A tyrosine on a β-strand offers the only large aromatic side chain at this site on universal stress protein F from Alphaproteobacteria. Around it lie a helix and loops bearing aspartates. The binder is a nanobody, numbered sequentially along its chain. All structures and changes in binding described here come from computation, not experiment.

Target sequence: MYKKILVPMALDHGISPHTLEIAKALSAEGAEIVALHVYEMPQGSVSAYLDKDVVAEGFRAARTLLREKVSGLEGVQAEIVKGHTARTVIDFATQNKFDCIVIGSHEPGVSDYFLGSTASRVVRHAPCAVHVHRGL

Starting nanobody: QVQLVESGGGLVQAGGSLRLSCGASGTTSNIFRMGWYRQASGKQRELVASITSRGTTKYADSVKGRFTISRDNAKNTVYLQMNSLKPEDTAVYYCKASSLRGNGAALYWGQGTQVTVSS

Modelled complex:
């Protein structure tokens, strides 16, 4: 089983308890499980109208929320980084030598039959095993 | 996702006071900043005041000492107390909310409320 498992997470909808259960089921004894949120910076003309304080406060709010979502979960660490979601997940897994990524297969508002853009890119480019959780 | 409803605008004489309210509904748990912007006829929309979920405030220089922003976290409502009003405060006042959505921030605007200060 895997020794270091990455679980990328969005923060605007509930974490599926099954995704973390799957990560634990795939883990070796003493494995590290890291819940990762990638905070994407505002882009284009929208970023030109935001001040620096709003961006920084958004990052702090995301960090607080991630810690809340993983609180009480034994063996799960929380990490937040800035960047493009799929690229950052792949780079983070490579740089920190993760041996498995556990991700959900869809995004809110996308058909249940299709992979979301983040999951598709991670499956294609990950440096390690990828487990895609479908459904709940 | 987030709907904003402003109230409290109107006509007031110079030196008077108004209190604006903005209630947020919908997916409000991820709102991390709310604030007020204003736009006078023919001008750009400008920040008046903002407040974070932790209570940190920011004010435009033109309103410091006269306007006070506050937040009722339980109701996801922000208030703008506007004292010592001047004719140059005449504008449409817009409520804005910044919220986490997916992996980034989303911005929401209210419809605006007119404040008119007569000399």
């Amino acid at each position: 089983m895997y020794k270091k498992i990455l679980v990328p997470m969005a923060l605007d909808h509930g974490i599926s308890p099954h995704t973390l259960e799957i990560a634990k089921a795939l883990s070796a004894e003493g494995a590290e499980i890291v819940a990762l949120h990638v905070y994407e910076m505002p882009q284009g003309s929208v970023s030109a109208y935001l001040d620096k304080d709003v961006v920084a406060e958004g990052f702090r709010a995301a960090r607080t929320l991630l810690r809340e979502k993983v609180s009480g979960l034994e063996g799960v660490q929380a990490e937040i980084v800035k960047g493009h979601t799929a690229r950052t997940v792949i780079d983070f897994a490579t740089q920190n030598k993760f041996d498995c990524i556990v991700i959900g297969s869809h995004e809110p508002g996308v058909s249940d039959y299709f992979l979301g853009s983040t999951a598709s890119r991670v499956v294609r480019h990950a440096p390690c095993a990828v487990h895609v959780h479908r459904g709940l | 996702q987030v709907q904003l409803v402003e109230s409290g605008g109107g006509l007031v004489q110079a030196g008077g006071s108004l209190r604006l309210s903005c209630g947020a509904s919908g997916t409000t748990s991820n709102i991390f900043r709310m604030g007020w912007y204003r736009q006078a006829s023919g001008k750009q929309r400008e920040l008046v005041a903002s407040i974070t979920s932790r209570g940190t405030t920011k004010y435009a220089d033109s309103v410091k000492g006269r306007f006070t922003i506050s937040r009722d976290n339980a109701k996801n409502t922000v208030y703008l107390q506007m004292n010592s009003l001047k004719p140059e405060d005449t504008a449409v006042y817009y409520c804005k909310a910044s919220s986490l959505r997916g992996n980034g921030a989303a911005l929401y605007w209210g419809q605006g409320t007119q404040v008119t200060v007569s000399s």

At the start, binder F32 and L100 rest on the target helix running through V54, G58 and A62. Binder G102 and N103, in CDR3, form hydrogen bonds with the neighbouring loops and strand. Each mutant is compared with the baseline, the best design up to that point.

## Mutant 1: R101->W

With R101->W, predicted binding suffers. The CDR3 arginine only grazes target D12, and the tryptophan mutant cannot be placed on the target with confidence. A positive, flexible side chain may suit this acidic loop better than a bulky ring.

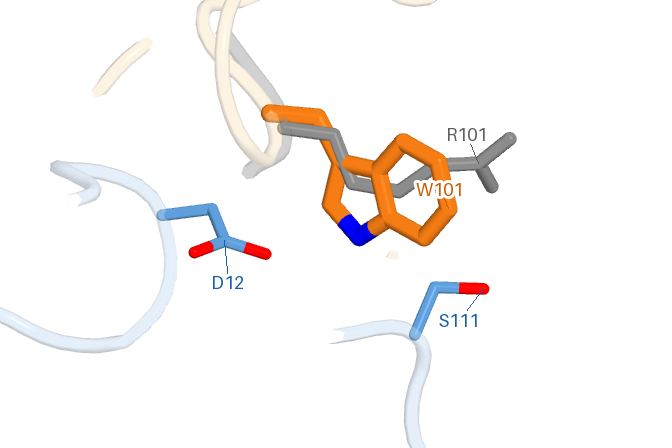
R101->W near target D12 and S111, with the old side chain gray, the new one orange and target residues blue. Only one of the repeated predictions is pictured each time, with dashes for its possible hydrogen bonds; the text goes by what most predictions agree on, which may be fewer bonds.

## Mutant 2: L107->E

Relative to the baseline, L107->E improves computed binding. The CDR3 leucine makes no consistent target contact, while the glutamate lies near target D51. Like charges ordinarily repel, so the contacts do not explain the gain. E107 is carried forward.

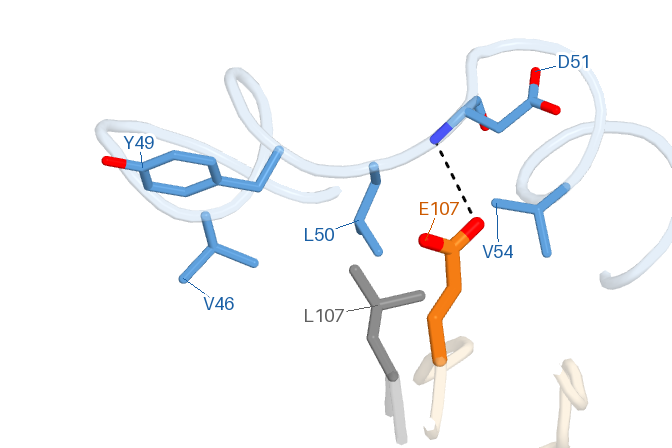
L107->E with target Y49, L50, D51 and V54.

## Mutant 3: L100->F

Predicted affinity after L100->F stands far below that of the baseline. The leucine lies against target G58, A61 and A62, whose minimal side chains leave a shallow nonpolar surface on the helix. The mutant has no reliable pose, suggesting that the larger ring is poorly accommodated in this design.

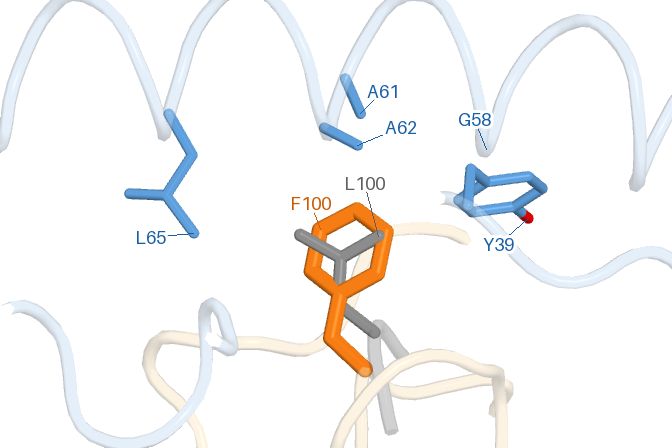
L100->F with target Y39, G58, A61, A62 and L65.

## Mutant 4: L100->V

The L100->V mutant is expected to bind less strongly than the baseline. Its placement is uncertain. Valine remains hydrophobic, but it is shorter and branches next to the backbone, so it may not reach the helix surface that leucine covers.

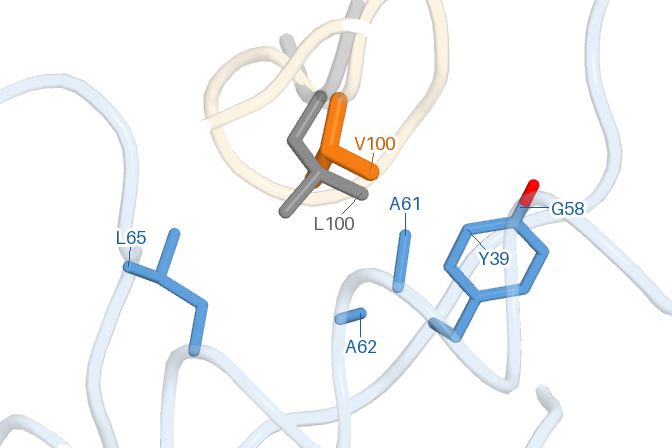
L100->V with target Y39, G58, A61, A62 and L65.

## Mutant 5: N30->W + R101->P + G104->I

With N30->W + R101->P + G104->I, modelled binding suffers greatly. The original contacts are all light: N30 in CDR1 brushes target L11, D12 and L65, R101 brushes D12, and G104 brushes Y39 and E40. No dependable complex emerges. Added bulk or a stiffened CDR3 could be responsible, but the mutations cannot be judged separately.

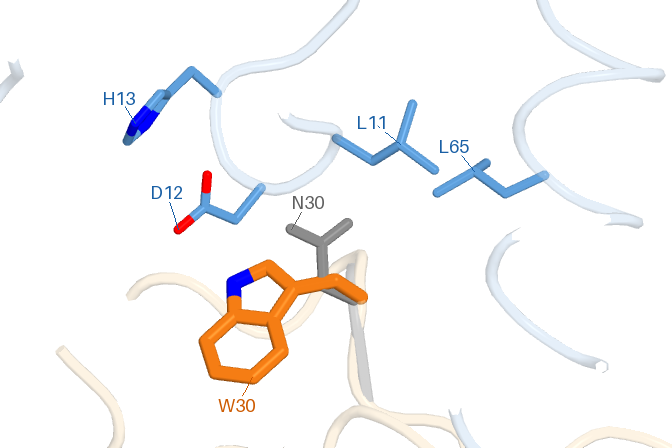
N30->W, laid onto the earlier design's pose, with target L11, D12, H13 and L65.

## Mutant 6: G102->Y

Against the baseline, G102->Y brings a steep deterioration in predicted binding. The glycine backbone hydrogen-bonds to target D12, whereas the mutant finds no convincing pose. Glycine permits close approach and unusual backbone angles, and tyrosine may compromise either.

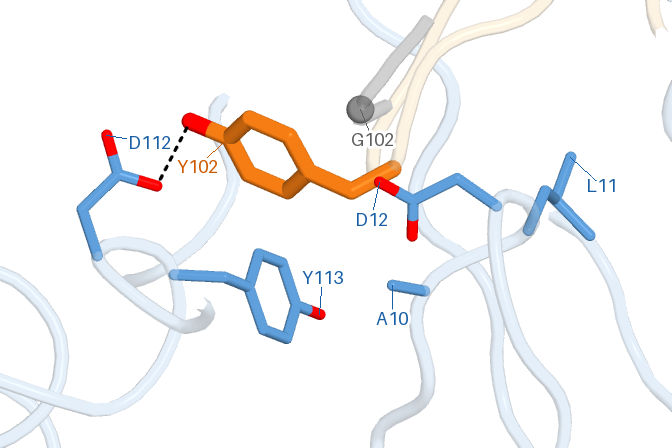
G102->Y with target A10, L11, D12, D112 and Y113.

## Mutant 7: F32->L + L100->F + N103->S

Computed affinity after F32->L + L100->F + N103->S falls well below the baseline. In CDR1, F32 covers target V54, E57, G58 and A61, with L100 further along the helix. N103 lies against target H37 and E40 and hydrogen-bonds to the backbone of V38 and E40. The mutant cannot be positioned reliably. Since L100->F alone already causes a large loss, the other mutations' effects remain unknown.

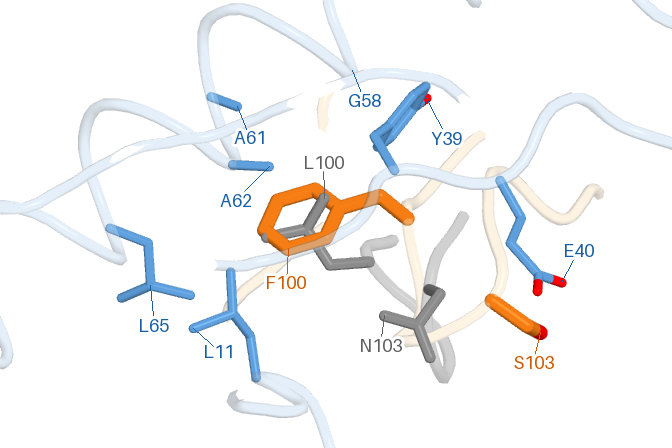
L100->F and N103->S with target Y39, E40, G58, A61 and A62.

## Mutant 8: L100->R

The L100->R mutant appears, by prediction, to bind far more weakly than the baseline, and it has no trustworthy pose. Target G58, A61 and A62 pack well with leucine but offer no countercharge to arginine. Burying its charged tip there is probably costly.

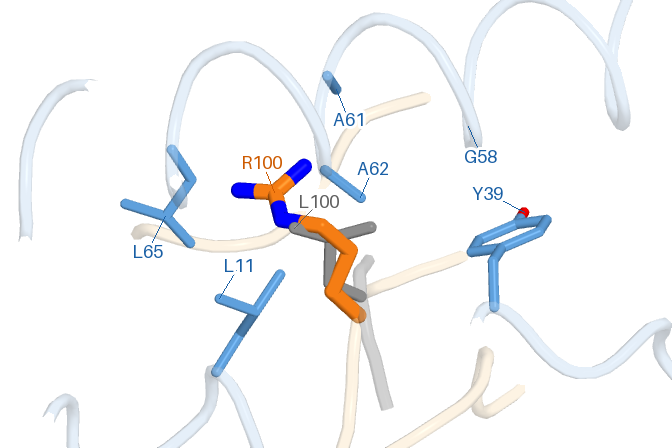
L100->R with target L11, Y39, G58, A61, A62 and L65.

## Mutant 9: R33->Y + S98->A + L100->F

With R33->Y + S98->A + L100->F, predicted binding improves. Position 33 in CDR1 exchanges a salt bridge to target D51 for packing against V54. Position 98 in CDR3 only skims V54, before and after. F100 retains leucine's contacts with target G58, A61 and A62 and reaches L65 as well.

L100->F alone is strongly unfavorable on the same baseline, so its effect evidently depends on context. Y33, A98 or both may let the loops settle so that the ring fits. All three mutations are carried forward.

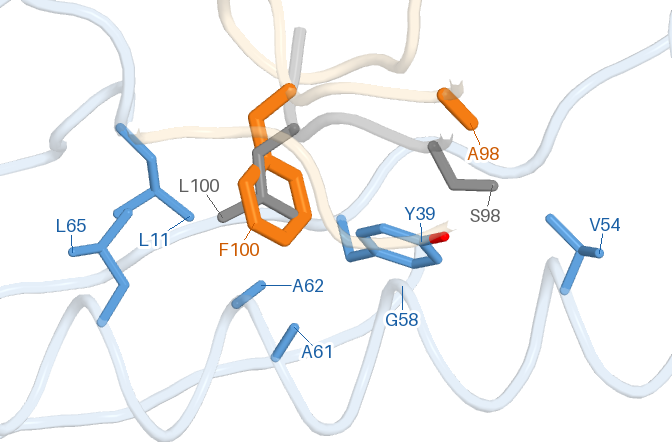
L100->F and S98->A with target Y39, V54, G58, A61, A62 and L65.

## Mutant 10: N103->K

Relative to the new baseline, N103->K sharply weakens computed binding. Here the asparagine hydrogen-bonds to target H37 and the V38 backbone. Lysine keeps the backbone-to-backbone bond with E40 and the packing on E40 and T85, but loses contact with H37 and V38. A short amide, able to donate and accept hydrogen bonds, seems better matched to this strand.

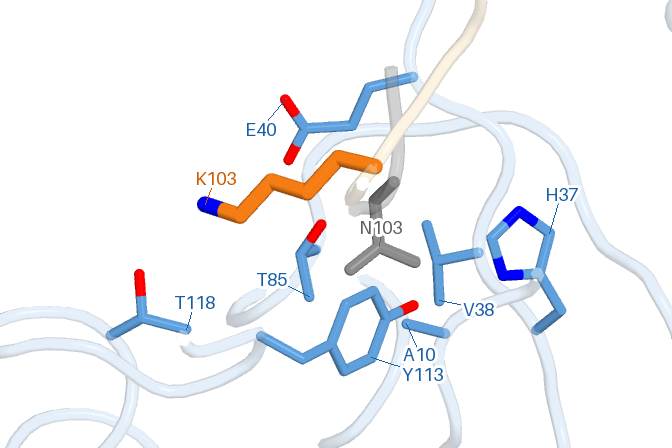
N103->K with target H37, V38, E40 and T85.

## Mutant 11: F100->Y

Predicted affinity after F100->Y lies far beneath the baseline. Phenylalanine sits on target G58, A61, A62 and L65, while the tyrosine mutant has no well-defined placement. The only addition is a hydroxyl, which may lack room or a polar partner on this patch.

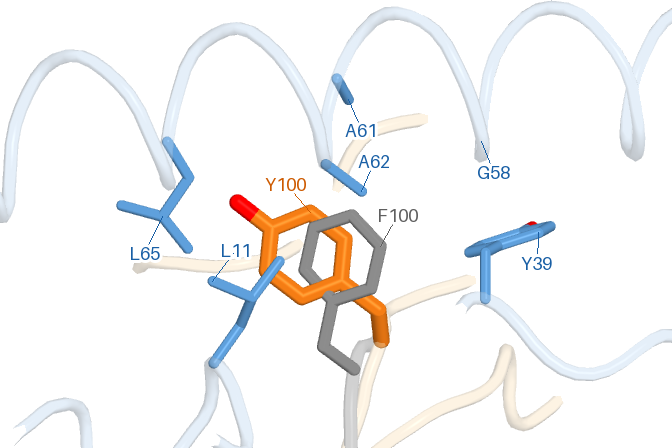
F100->Y with target L11, Y39, G58, A61, A62 and L65.

## Mutant 12: N103->R

The N103->R mutant is modelled as binding less strongly than the baseline. Arginine preserves the E40 contacts but gives up target H37, V38 and T85. It instead packs against target Y113 and hydrogen-bonds to its backbone. This partial compensation may explain why it costs less than lysine.

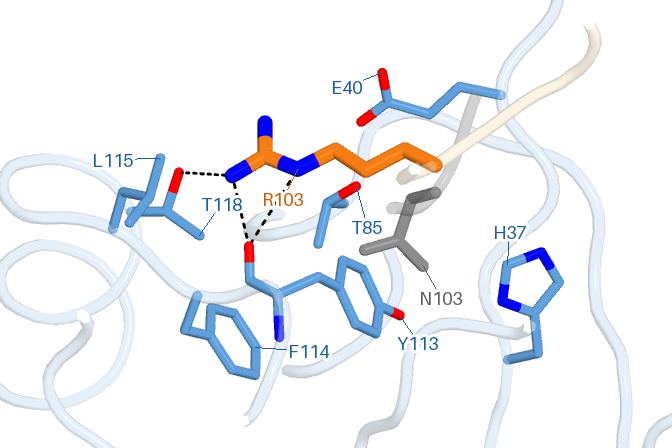
N103->R with target H37, E40, T85 and Y113.

## Mutant 13: F32->R + A98->E + E107->Q

With F32->R + A98->E + E107->Q, expected binding suffers heavily. In the baseline, F32 packs against target E57, G58 and A61, A98 grazes V54, and E107 leans on L50. The mutant yields no credible pose. New charges beside the helix's nonpolar face are a plausible cause, though no mutation is isolated.

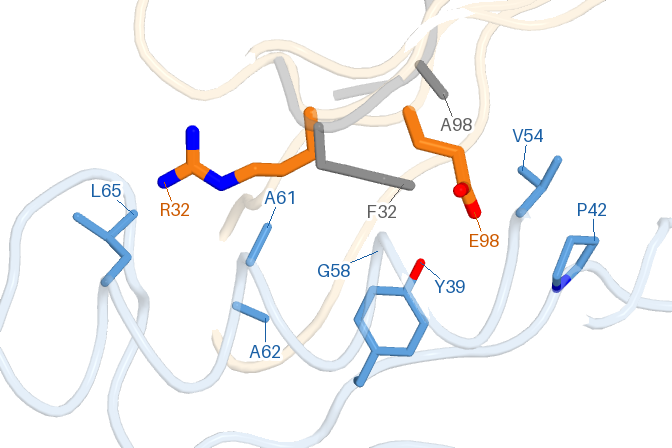
F32->R and A98->E with target Y39, V54, G58, A61 and A62.

## Mutant 14: A105->I

Compared with the baseline, A105->I strengthens predicted binding. The CDR3 alanine has no lasting target contact. Isoleucine reaches both Y39 on the target strand and V55 on the helix, probably burying hydrophobic surface that alanine leaves uncovered. I105 is carried forward.

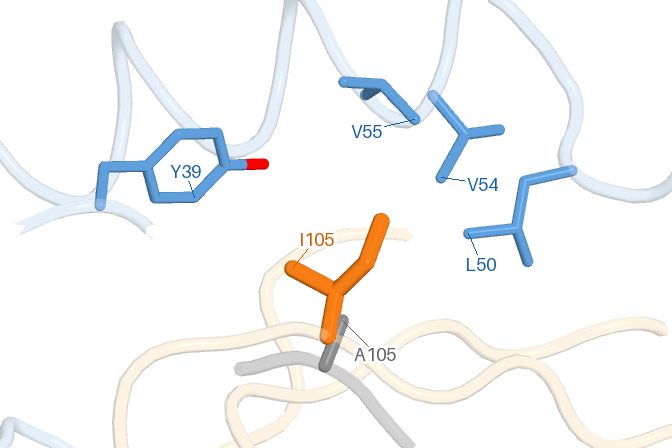
A105->I with target Y39, L50, V54 and V55.

## Mutant 15: R101->K

Computed affinity after R101->K stands about level with the baseline. Lysine, like arginine, makes only glancing contact with target D12, so either flexible cation seems to serve. Elsewhere, I105 gains packing on target V54 and E107 is no longer close to D51. The baseline keeps R101.

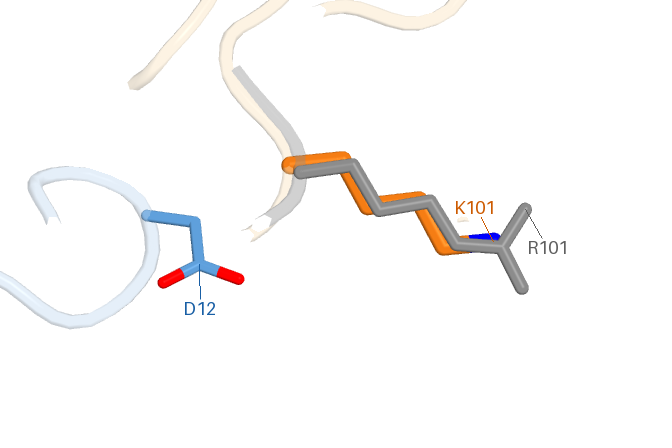
R101->K beside target D12.

## The resulting design

The best design is mutant 14, carrying R33->Y + S98->A + L100->F + A105->I + L107->E. It is predicted to bind far better than the starting nanobody, with moderate confidence in the modelled interface.

Final nanobody: QVQLVESGGGLVQAGGSLRLSCGASGTTSNIFYMGWYRQASGKQRELVASITSRGTTKYADSVKGRFTISRDNAKNTVYLQMNSLKPEDTAVYYCKAASFRGNGIAEYWGQGTQVTVSS

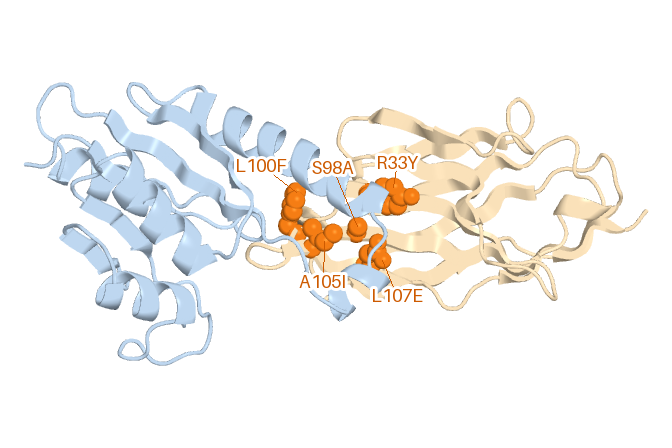
The whole final complex, with the target pale blue, the binder pale orange and side chains that differ from the start as orange spheres.

## What the target wants

The predictions favor nonpolar cover for the target helix. Binder F32 and Y33 lie over the stretch from V54 to A61, and I105 spans target Y39 and V55. Position 100 suits leucine or, in the company of Y33 and A98, phenylalanine. Valine, arginine and tyrosine fare worse where tried.

Along the neighbouring loop and strand, the models prefer compact hydrogen-bonding residues: glycine at 102 for target D12, and asparagine at 103 for H37, V38 and E40. A bulky ring at 102 and long cations at 103 are best avoided. Position 101 accepts arginine or lysine, with tryptophan disfavored.

At the acidic rim, the final model pairs binder K96 and framework Y37 with target D51, and binder R54 with target E57, although no mutant tests these pairings. Glutamate is favored over leucine at 107, for reasons the contacts leave open.